Substitutions in a minibinder against ribosome-recycling factor

The target was bacterial ribosome-recycling factor.

Target sequence: MIQDILKEAQDHMQKAIEVLKKEFATMRVGRATPALLEKVVVEYYGTQMPVNQLATISAPEPRLLVIQPWDKGALGAIEKAILKSDLGITPTNDGSVIRLAIPPLTQERRQELVKVARKKAEEARVAIRNIRRDANDRIKDLEKDKVISEDEGKRGQDEVQKLTDKFIKTVDELLKAKEDEILSI

Starting binder sequence: SEREVERVIRLARERARRASGEDRRRYERAVEVLEELLDFLRRVDDPAEILDMVKYTFMQGPDLFPGAGDEEAWKEVFKVLQRIIQSL

In silico complex, binder last:
């Protein structure tokens, strides 16, 4: 009865955390990742294709992308595609690989991303608090229907609150880690 | 896409027959590399292993189509390799 309510609340709160983690993982924070090139379209031999279908893309350092075409003849086409793109990064081409030096974010841009991260964290906290409200309502219904005693109802609500506090703390920790990442890159 | 690989093998063999010296040796090596790819495609179903073999072929192939400006032959091979990647 109460244990089922707590289990369901925990599962829903965990899903809210997973959503937040996914949203933080997709935020573009100026780290060199192959995903930066997803939208770059290369025209080569009359065919248009993404960079990752012509080249191995790696990030050997936090702000360095290295693009190694499988066919060296594609170096010029890839360089041209990057220059035409909205990345705003001038590639360097040494005849074997293309290197992209990812500039650090401006302080203004970092503050914008911090605000986005804080908004996403608050949405997670709201979701967690709504799950608490629903769990408490279900416990009150069990007490009203005399399935549980008043004392059991109080203990159940205390347990829901402890669970809520745990997951809110997790949100706060995730946000702090993301803020630190944004401000240190 | 085995048929497309067979087609580019035939193309490479024709170029080898008309070439001499080092050019001929390079085209003969290209035939070997493409035949290895074809044999691999007939035996292996794992997309990751197929992709690795295609990458290997890409890395070897441009140097194996000699003769100044034999980009037409390589272009045909390139298109076949790309179709294999797109099918994975």
């Amino acid at each position: 009865m109460i244990q089922d309510i707590l289990k369901e609340a925990q599962d829903h709160m965990q899903k809210a955390i997973e959503v937040l983690k996914k949203e933080f993982a997709t935020m573009r924070v100026g780290r060199a990742t192959p995903a930066l090139l997803e939208k770059v379209v290369v025209e080569y031999y009359g065919t248009q294709m993404p960079v990752n279908q012509l080249a191995t893309i790696s990030a050997p350092e936090p702000r360095l992308l290295v693009i190694q075409p499988w066919d060296k003849g594609a170096l010029g086409a890839i360089e041209k595609a990057i220059l035409k793109s909205d990345l705003g990064i001038t590639p360097t081409n040494d005849g074997s690989v293309i290197r992209l030096a990812i500039p650090p974010l401006t302080q203004e841009r970092r503050q914008e991303l911090v605000k986005v991260a804080r908004k996403k964290a608050e949405e997670a906290r709201v979701a967690i608090r709504n799950i608490r409200r629903d769990a408490n309502d279900r416990i009150k219904d069990l007490e009203k229907d005399k399935v549980i005693s008043e004392d059991e109802g109080k203990r159940g609500q205390d347990e829901v609150q402890k669970l809520t506090d745990k997951f809110i703390k997790t949100v706060d920790e995730l946000l702090k880690a993301k803020e630190d990442e944004i401000l240190s890159i | 896409s085995e048929r497309e690989v067979e087609r580019v093998i035939r193309l490479a063999r024709e170029r080898a027959r008309r070439a001499s010296g080092e050019d001929r040796r390079r085209y003969e090596r290209a035939v070997e590399v493409l035949e290895e790819l074809l044999d691999f495609l007939r035996r292996v179903d794992d997309p990751a292993e197929i992709l690795d073999m295609v990458k290997y072929t890409f890395m070897q192939g441009p140097d194996l189509f000699p003769g100044a400006g034999d980009e037409e032959a390589w272009k045909e091979v390139f298109k076949v390799l790309q179709r294999i990647i797109q099918s994975l």

Every structure and outcome here reflects a computed view of the interface, and none was measured at the bench.

The first variant, Lys79Tyr in helix 4 of the binder, was predicted to be damaging. It exchanged a flexible, positively charged side chain for an aromatic ring. Neither the starting design nor the variant could be placed on the target with confidence, so there were no contacts to explain the difference. The starting sequence remained the working design.

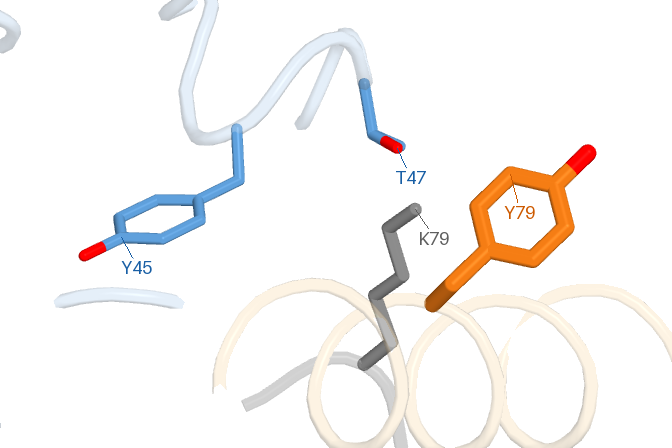
Binder substitution Lys79Tyr, with the old side chain in gray, the new one in orange, and target residues Tyr45 and Thr47 in blue. In every panel, a dashed line is a polar contact in that particular model; a bond that most other predictions lack is treated as absent in the text.

With Lys75Leu, one turn earlier in helix 4, the binder was predicted to bind more weakly. Leucine generally suits a helix and offers a hydrophobic surface in place of the lysine's charge, but the binding mode stayed uncertain and gave no structural reason for the result. Lys75 was kept.

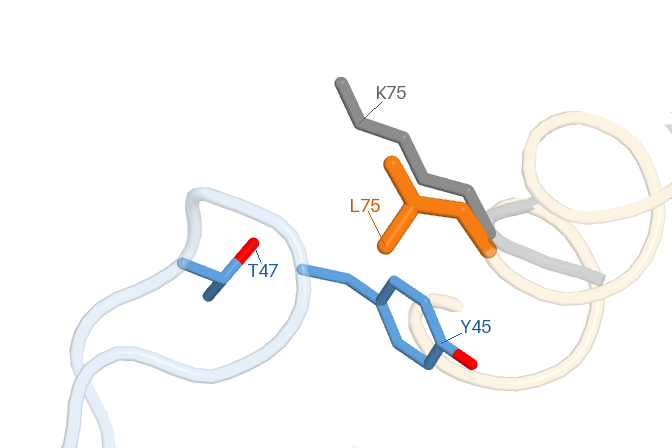
Lys75Leu near target Tyr45 and Thr47, with the old binder superimposed on the new pose.

Phe58Val, in helix 3, was also predicted to be damaging. Valine is much smaller than phenylalanine, and its branching close to the backbone makes it a poorer helix former. Either property might have mattered, although without a reliable placement before or after, neither could be tied to a contact. The working design was unchanged.

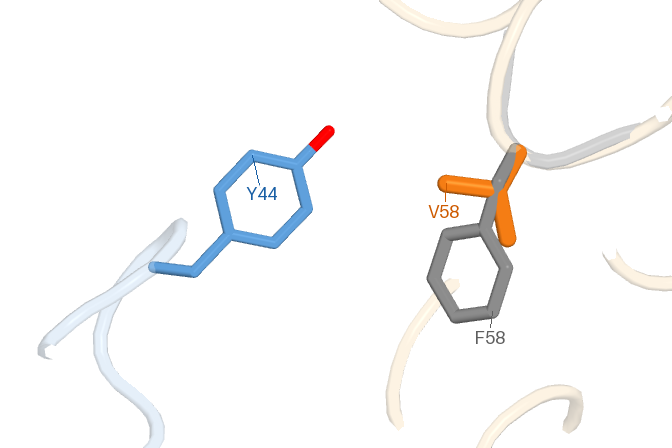
Phe58Val and target Tyr44, with the old binder laid onto the new pose.

At the neighboring position in helix 3, Met59Phe gave weaker predicted binding. The side chain stayed hydrophobic but became bulkier and more rigid. Once again the complex was too uncertain to interpret, and the methionine was retained.

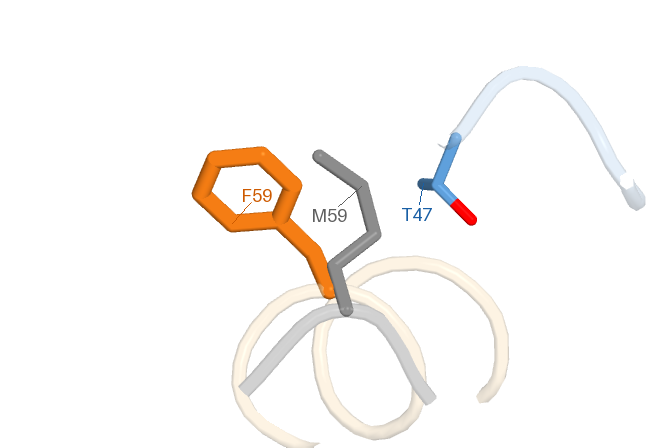
Met59Phe beside target Thr47, with the old binder overlaid on the new pose.

Gln82Ile, in helix 4, was predicted to be advantageous. The binder, until then without a dependable position, settled on the target with Ile82 resting against target Met49. A hydrophobic side chain is a natural partner for methionine, and this contact may have helped locate helix 4 on the target's strand residues. Because the earlier structure was uncertain, it could not show whether the glutamine had been doing anything unfavorable. The Ile82 variant became the working design.

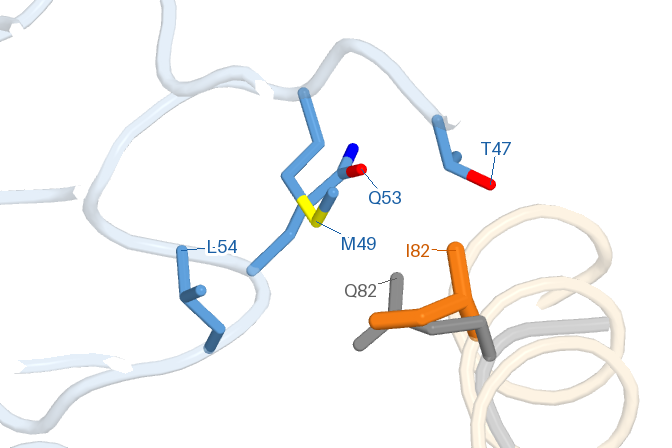
Gln82Ile among target residues Thr47, Met49, Gln53 and Leu54.

Pro66His was then made in helix 3, and the modelled interface improved. The proline had made no consistent contact with the target, while the histidine just grazed the target loop residues Tyr45 and Asp71. Binder Pro62 also came to lie against target Asp71. The histidine's own contacts were so light that part of the benefit was plausibly indirect: proline restricts the backbone and lacks the amide hydrogen used in helical hydrogen bonds, so replacing it may have let this stretch sit better against the loop. His66 was carried forward.

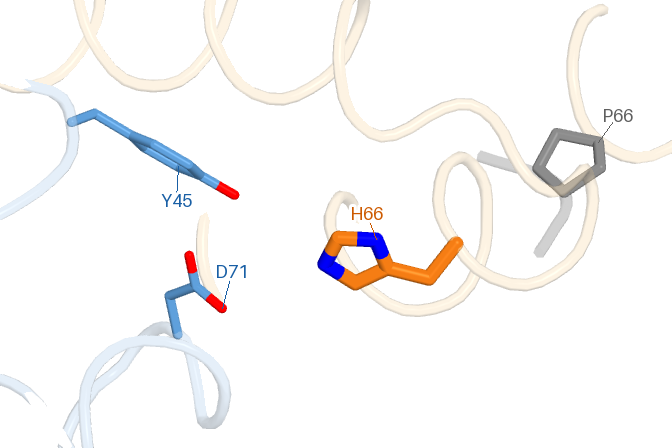
Pro66His with target Tyr45 and Asp71, the old binder superimposed on the new pose.

Gln86Glu, near the end of helix 4, was predicted to weaken binding. Gln86 had formed a hydrogen bond to target Gln53, whereas the glutamate found no lasting partner. Binder Phe78 gained a contact with target Leu54, which evidently did not compensate. The two side chains have almost the same shape, but glutamate is charged and cannot donate a hydrogen bond, which may explain why the link was lost. Gln86 stayed.

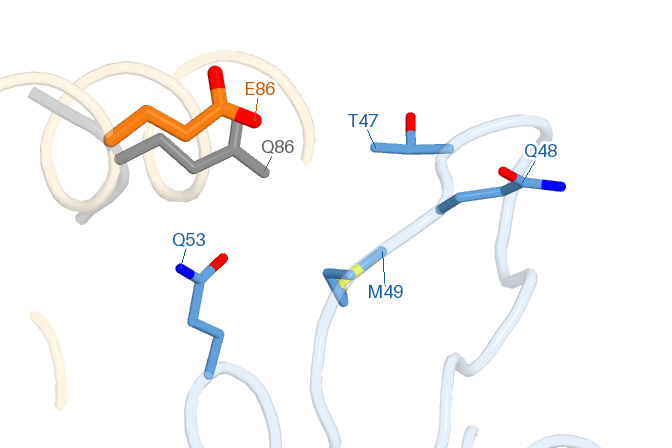
Gln86Glu near target Thr47, Gln48, Met49 and Gln53.

The next variant combined Leu51Phe in helix 3 with Phe78Trp in helix 4, and the modelled interface deteriorated. Leu51 had no regular contact with the target, while Phe51 reached target Trp70. Phe78 had been nestled against target Tyr44, Tyr45 and Met49, and the larger tryptophan kept these partners and added target Thr47 and Leu54. However, binder Ile82 lost its contact with target Met49. The extra bulk may have displaced neighboring packing, so that touching more of the target did not mean fitting it better. Neither substitution was tried alone, so neither could be assigned the blame, and both were dropped.

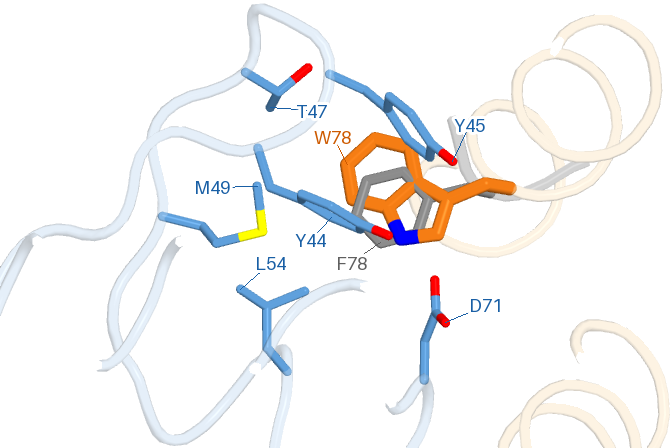
Phe78Trp with target Tyr44, Tyr45, Thr47, Met49, Leu54 and Asp71.

Lys55Met, in helix 3, was predicted to be severely damaging. Lys55 had lain against target Trp70, and with methionine there the binder no longer had a well-defined position. Lysine can lay its aliphatic stem along an indole ring while its positive charge interacts with the ring face or with solvent. Methionine offers a similar long chain without the charge, which suggested that the charged tip mattered here. The working design kept Lys55.

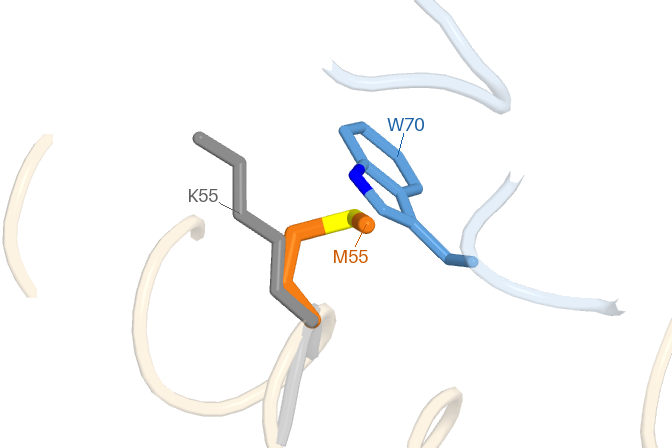
Lys55Met beside target Trp70, with the variant laid onto the earlier design's pose.

With Phe58Ile in helix 3, the binder was predicted to bind more tightly. Both side chains made contact with target Trp70, and the differences appeared elsewhere: binder Met59 joined the packing around that tryptophan, and binder Gln86 formed a hydrogen bond to the backbone of target Gln48. The more compact isoleucine may have allowed a closer approach while still covering the ring. Valine had fared poorly at this position, perhaps because it is smaller still, though it was tested in a different background with no reliable structure. Ile58 entered the working design.

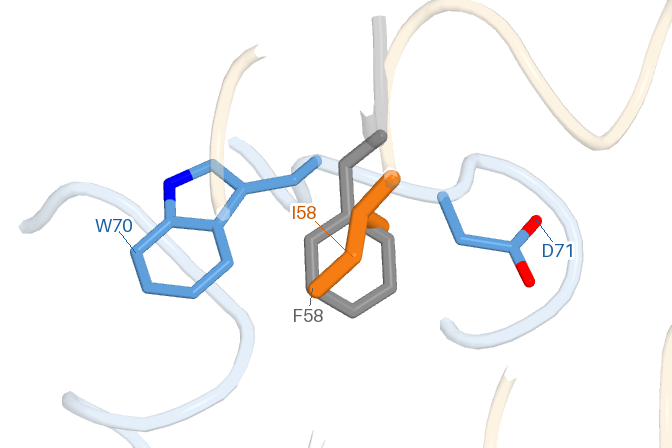
Phe58Ile next to target Trp70 and Asp71.

Pro62Ser in helix 3 and Ile82Gln in helix 4 were made together, and the pair was predicted to be advantageous. Pro62 had only rested against target Asp71. Serine kept that contact and added hydrogen bonds to Asp71 and to the backbone of target Lys72, as suits a small hydroxyl-bearing residue beside a polar loop. The restored Gln82 still touched target Met49, as isoleucine had, and also hydrogen bonded to target Gln53.

Other binder residues adjusted as well. His66 gained a hydrogen bond to target Asp71, Phe78 met target Leu54, and Lys79 met target Tyr45, while Gln86 lost its bond to the backbone of target Gln48. The benefit could not be divided between the two substitutions. One reading was that isoleucine at position 82 had helped while the binder was poorly anchored, and that glutamine served well once helix 3 held the target loop. Both substitutions were carried forward.

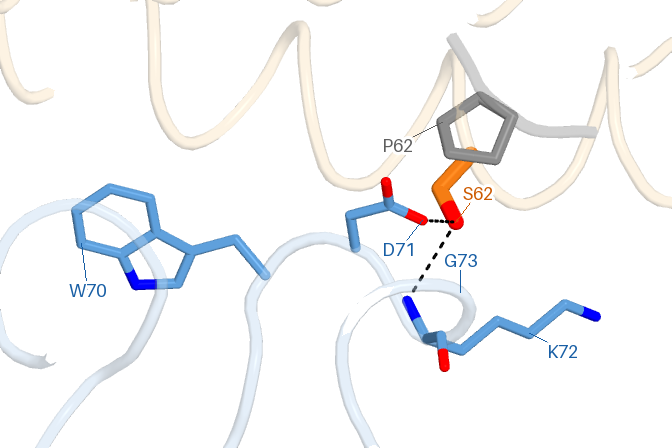
Pro62Ser alongside target Trp70, Asp71, Lys72 and Gly73.

Lys75Ile, in helix 4, made the modelled interface deteriorate sharply. Lys75 had lain along target Tyr45, and after the substitution the binder could not be positioned reliably. Taken with the earlier leucine result, this suggested that hydrophobicity alone was not enough at this position. A long, flexible chain that covers the tyrosine ring and leaves its charge in solvent seemed a better match. The variant was set aside.

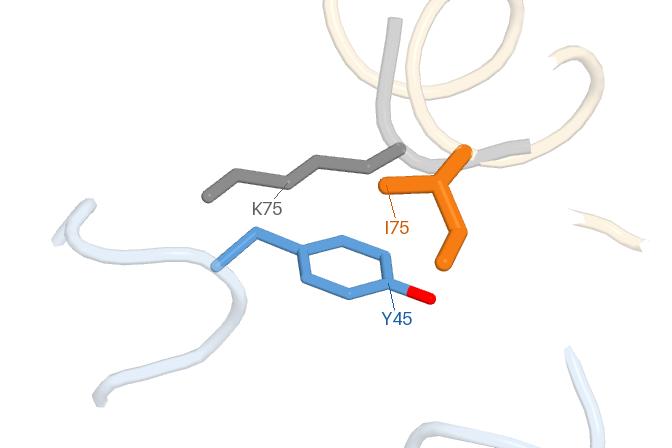
Lys75Ile and target Tyr45, with the variant superimposed on the earlier design's pose.

The Ile58Ala variant, in helix 3, was predicted to bind much more weakly. In the working design Ile58 pressed against target Trp70 and Asp71, whereas alanine only brushed Trp70. Binder Lys79 also lost its contact with target Tyr45. Since alanine favors helices, the likelier cause was the loss of hydrophobic volume at the interface. Isoleucine, intermediate in size among the residues tried here, was retained.

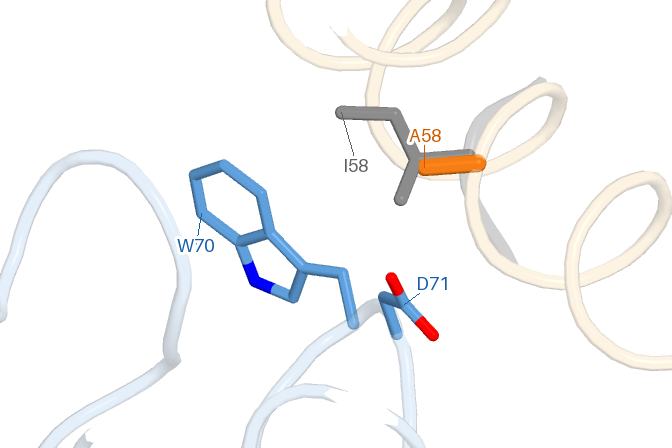
Ile58Ala with target Trp70 and Asp71.

Ser62Lys, also in helix 3, was predicted to be highly damaging. The serine had fitted against target Asp71, hydrogen bonding to it and to the backbone of target Lys72, and with lysine no trustworthy binding mode remained. Although lysine could in principle pair with the aspartate, it was probably too long to reproduce these close contacts, and it would have brought a positive charge near target Lys72. Ser62 stayed in place.

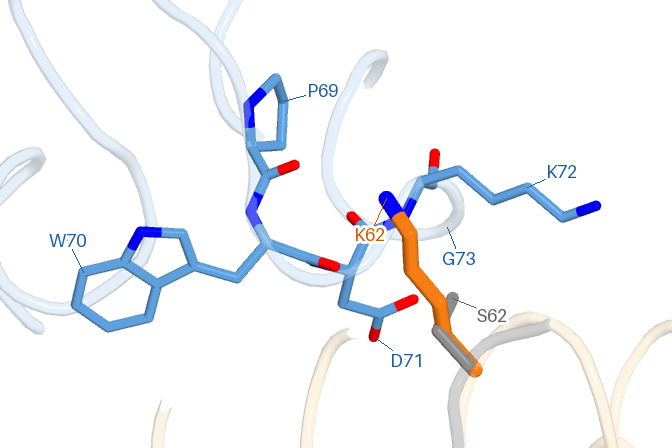
Ser62Lys with target Pro69, Trp70, Asp71, Lys72 and Gly73, the variant overlaid on the earlier design's pose.

Combining His66Phe in helix 3 with Lys75Tyr in helix 4 gave far weaker predicted binding. His66 had hydrogen bonded to target Asp71 and leaned on target Lys72. Phenylalanine, whose ring cannot make that bond, lay against target Gly73 instead. Tyr75 still contacted target Tyr45, but binder Glu71 lost its hydrogen bond to that tyrosine and binder Lys79 lost its packing against it. Polar contacts were thus disturbed on both helices, and either substitution or both could have been responsible. Neither was kept.

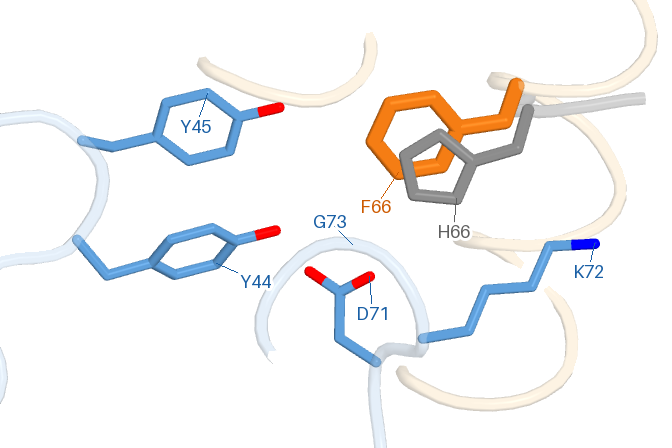
His66Phe with target Tyr44, Tyr45, Asp71, Lys72 and Gly73.

The best design overall was the one reached with Pro62Ser and Ile82Gln. It differed from the start by Phe58Ile, Pro62Ser and Pro66His, position 82 having returned to glutamine. Its interface was modelled with confidence, and it was predicted to bind far more tightly than the starting design.

Final binder sequence: SEREVERVIRLARERARRASGEDRRRYERAVEVLEELLDFLRRVDDPAEILDMVKYTIMQGSDLFHGAGDEEAWKEVFKVLQRIIQSL

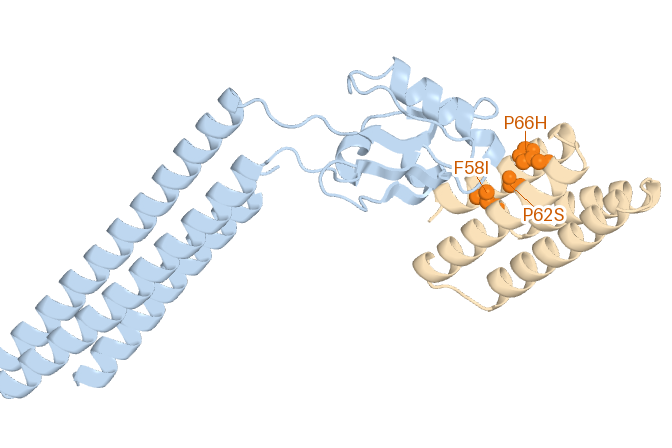
The whole final complex, with the target in pale blue, the binder in pale orange, and the side chains that differ from the start as orange spheres.

Overall, the predictions favored a binder that engaged two patches of the target with two helices. Helix 3 covered the target loop from Trp70 to Lys72. Target Trp70 was best surrounded by a long, positively charged residue at binder position 55, a medium-sized hydrophobic one at 58 and methionine at 59. Target Asp71 and Lys72 were best met by hydrogen-bonding side chains, a small serine at 62 and histidine at 66, with binder Trp74 from helix 4 adding a bond to Asp71.

Helix 4 covered the patch around target Tyr45 and Met49. Binder Glu71 hydrogen bonded to Tyr45, while binder Trp74, Lys75, Phe78 and Lys79 packed around it, and Phe78 also reached target Tyr44, Met49 and Leu54. Position 82 suited a side chain able to lie against target Met49, with glutamine also bonding to target Gln53, which binder Ile85 touched. Binder positions 71, 74 and 85 were never varied, so their roles rested on the modelled contacts alone. The predictions argued against replacing the interface lysines with hydrophobic or aromatic residues, shrinking position 58 below isoleucine, putting lysine at 62, leaving proline at 66 or making position 86 acidic. They also disfavored enlarging positions 51 and 78 together, even though the larger rings touched more of the target.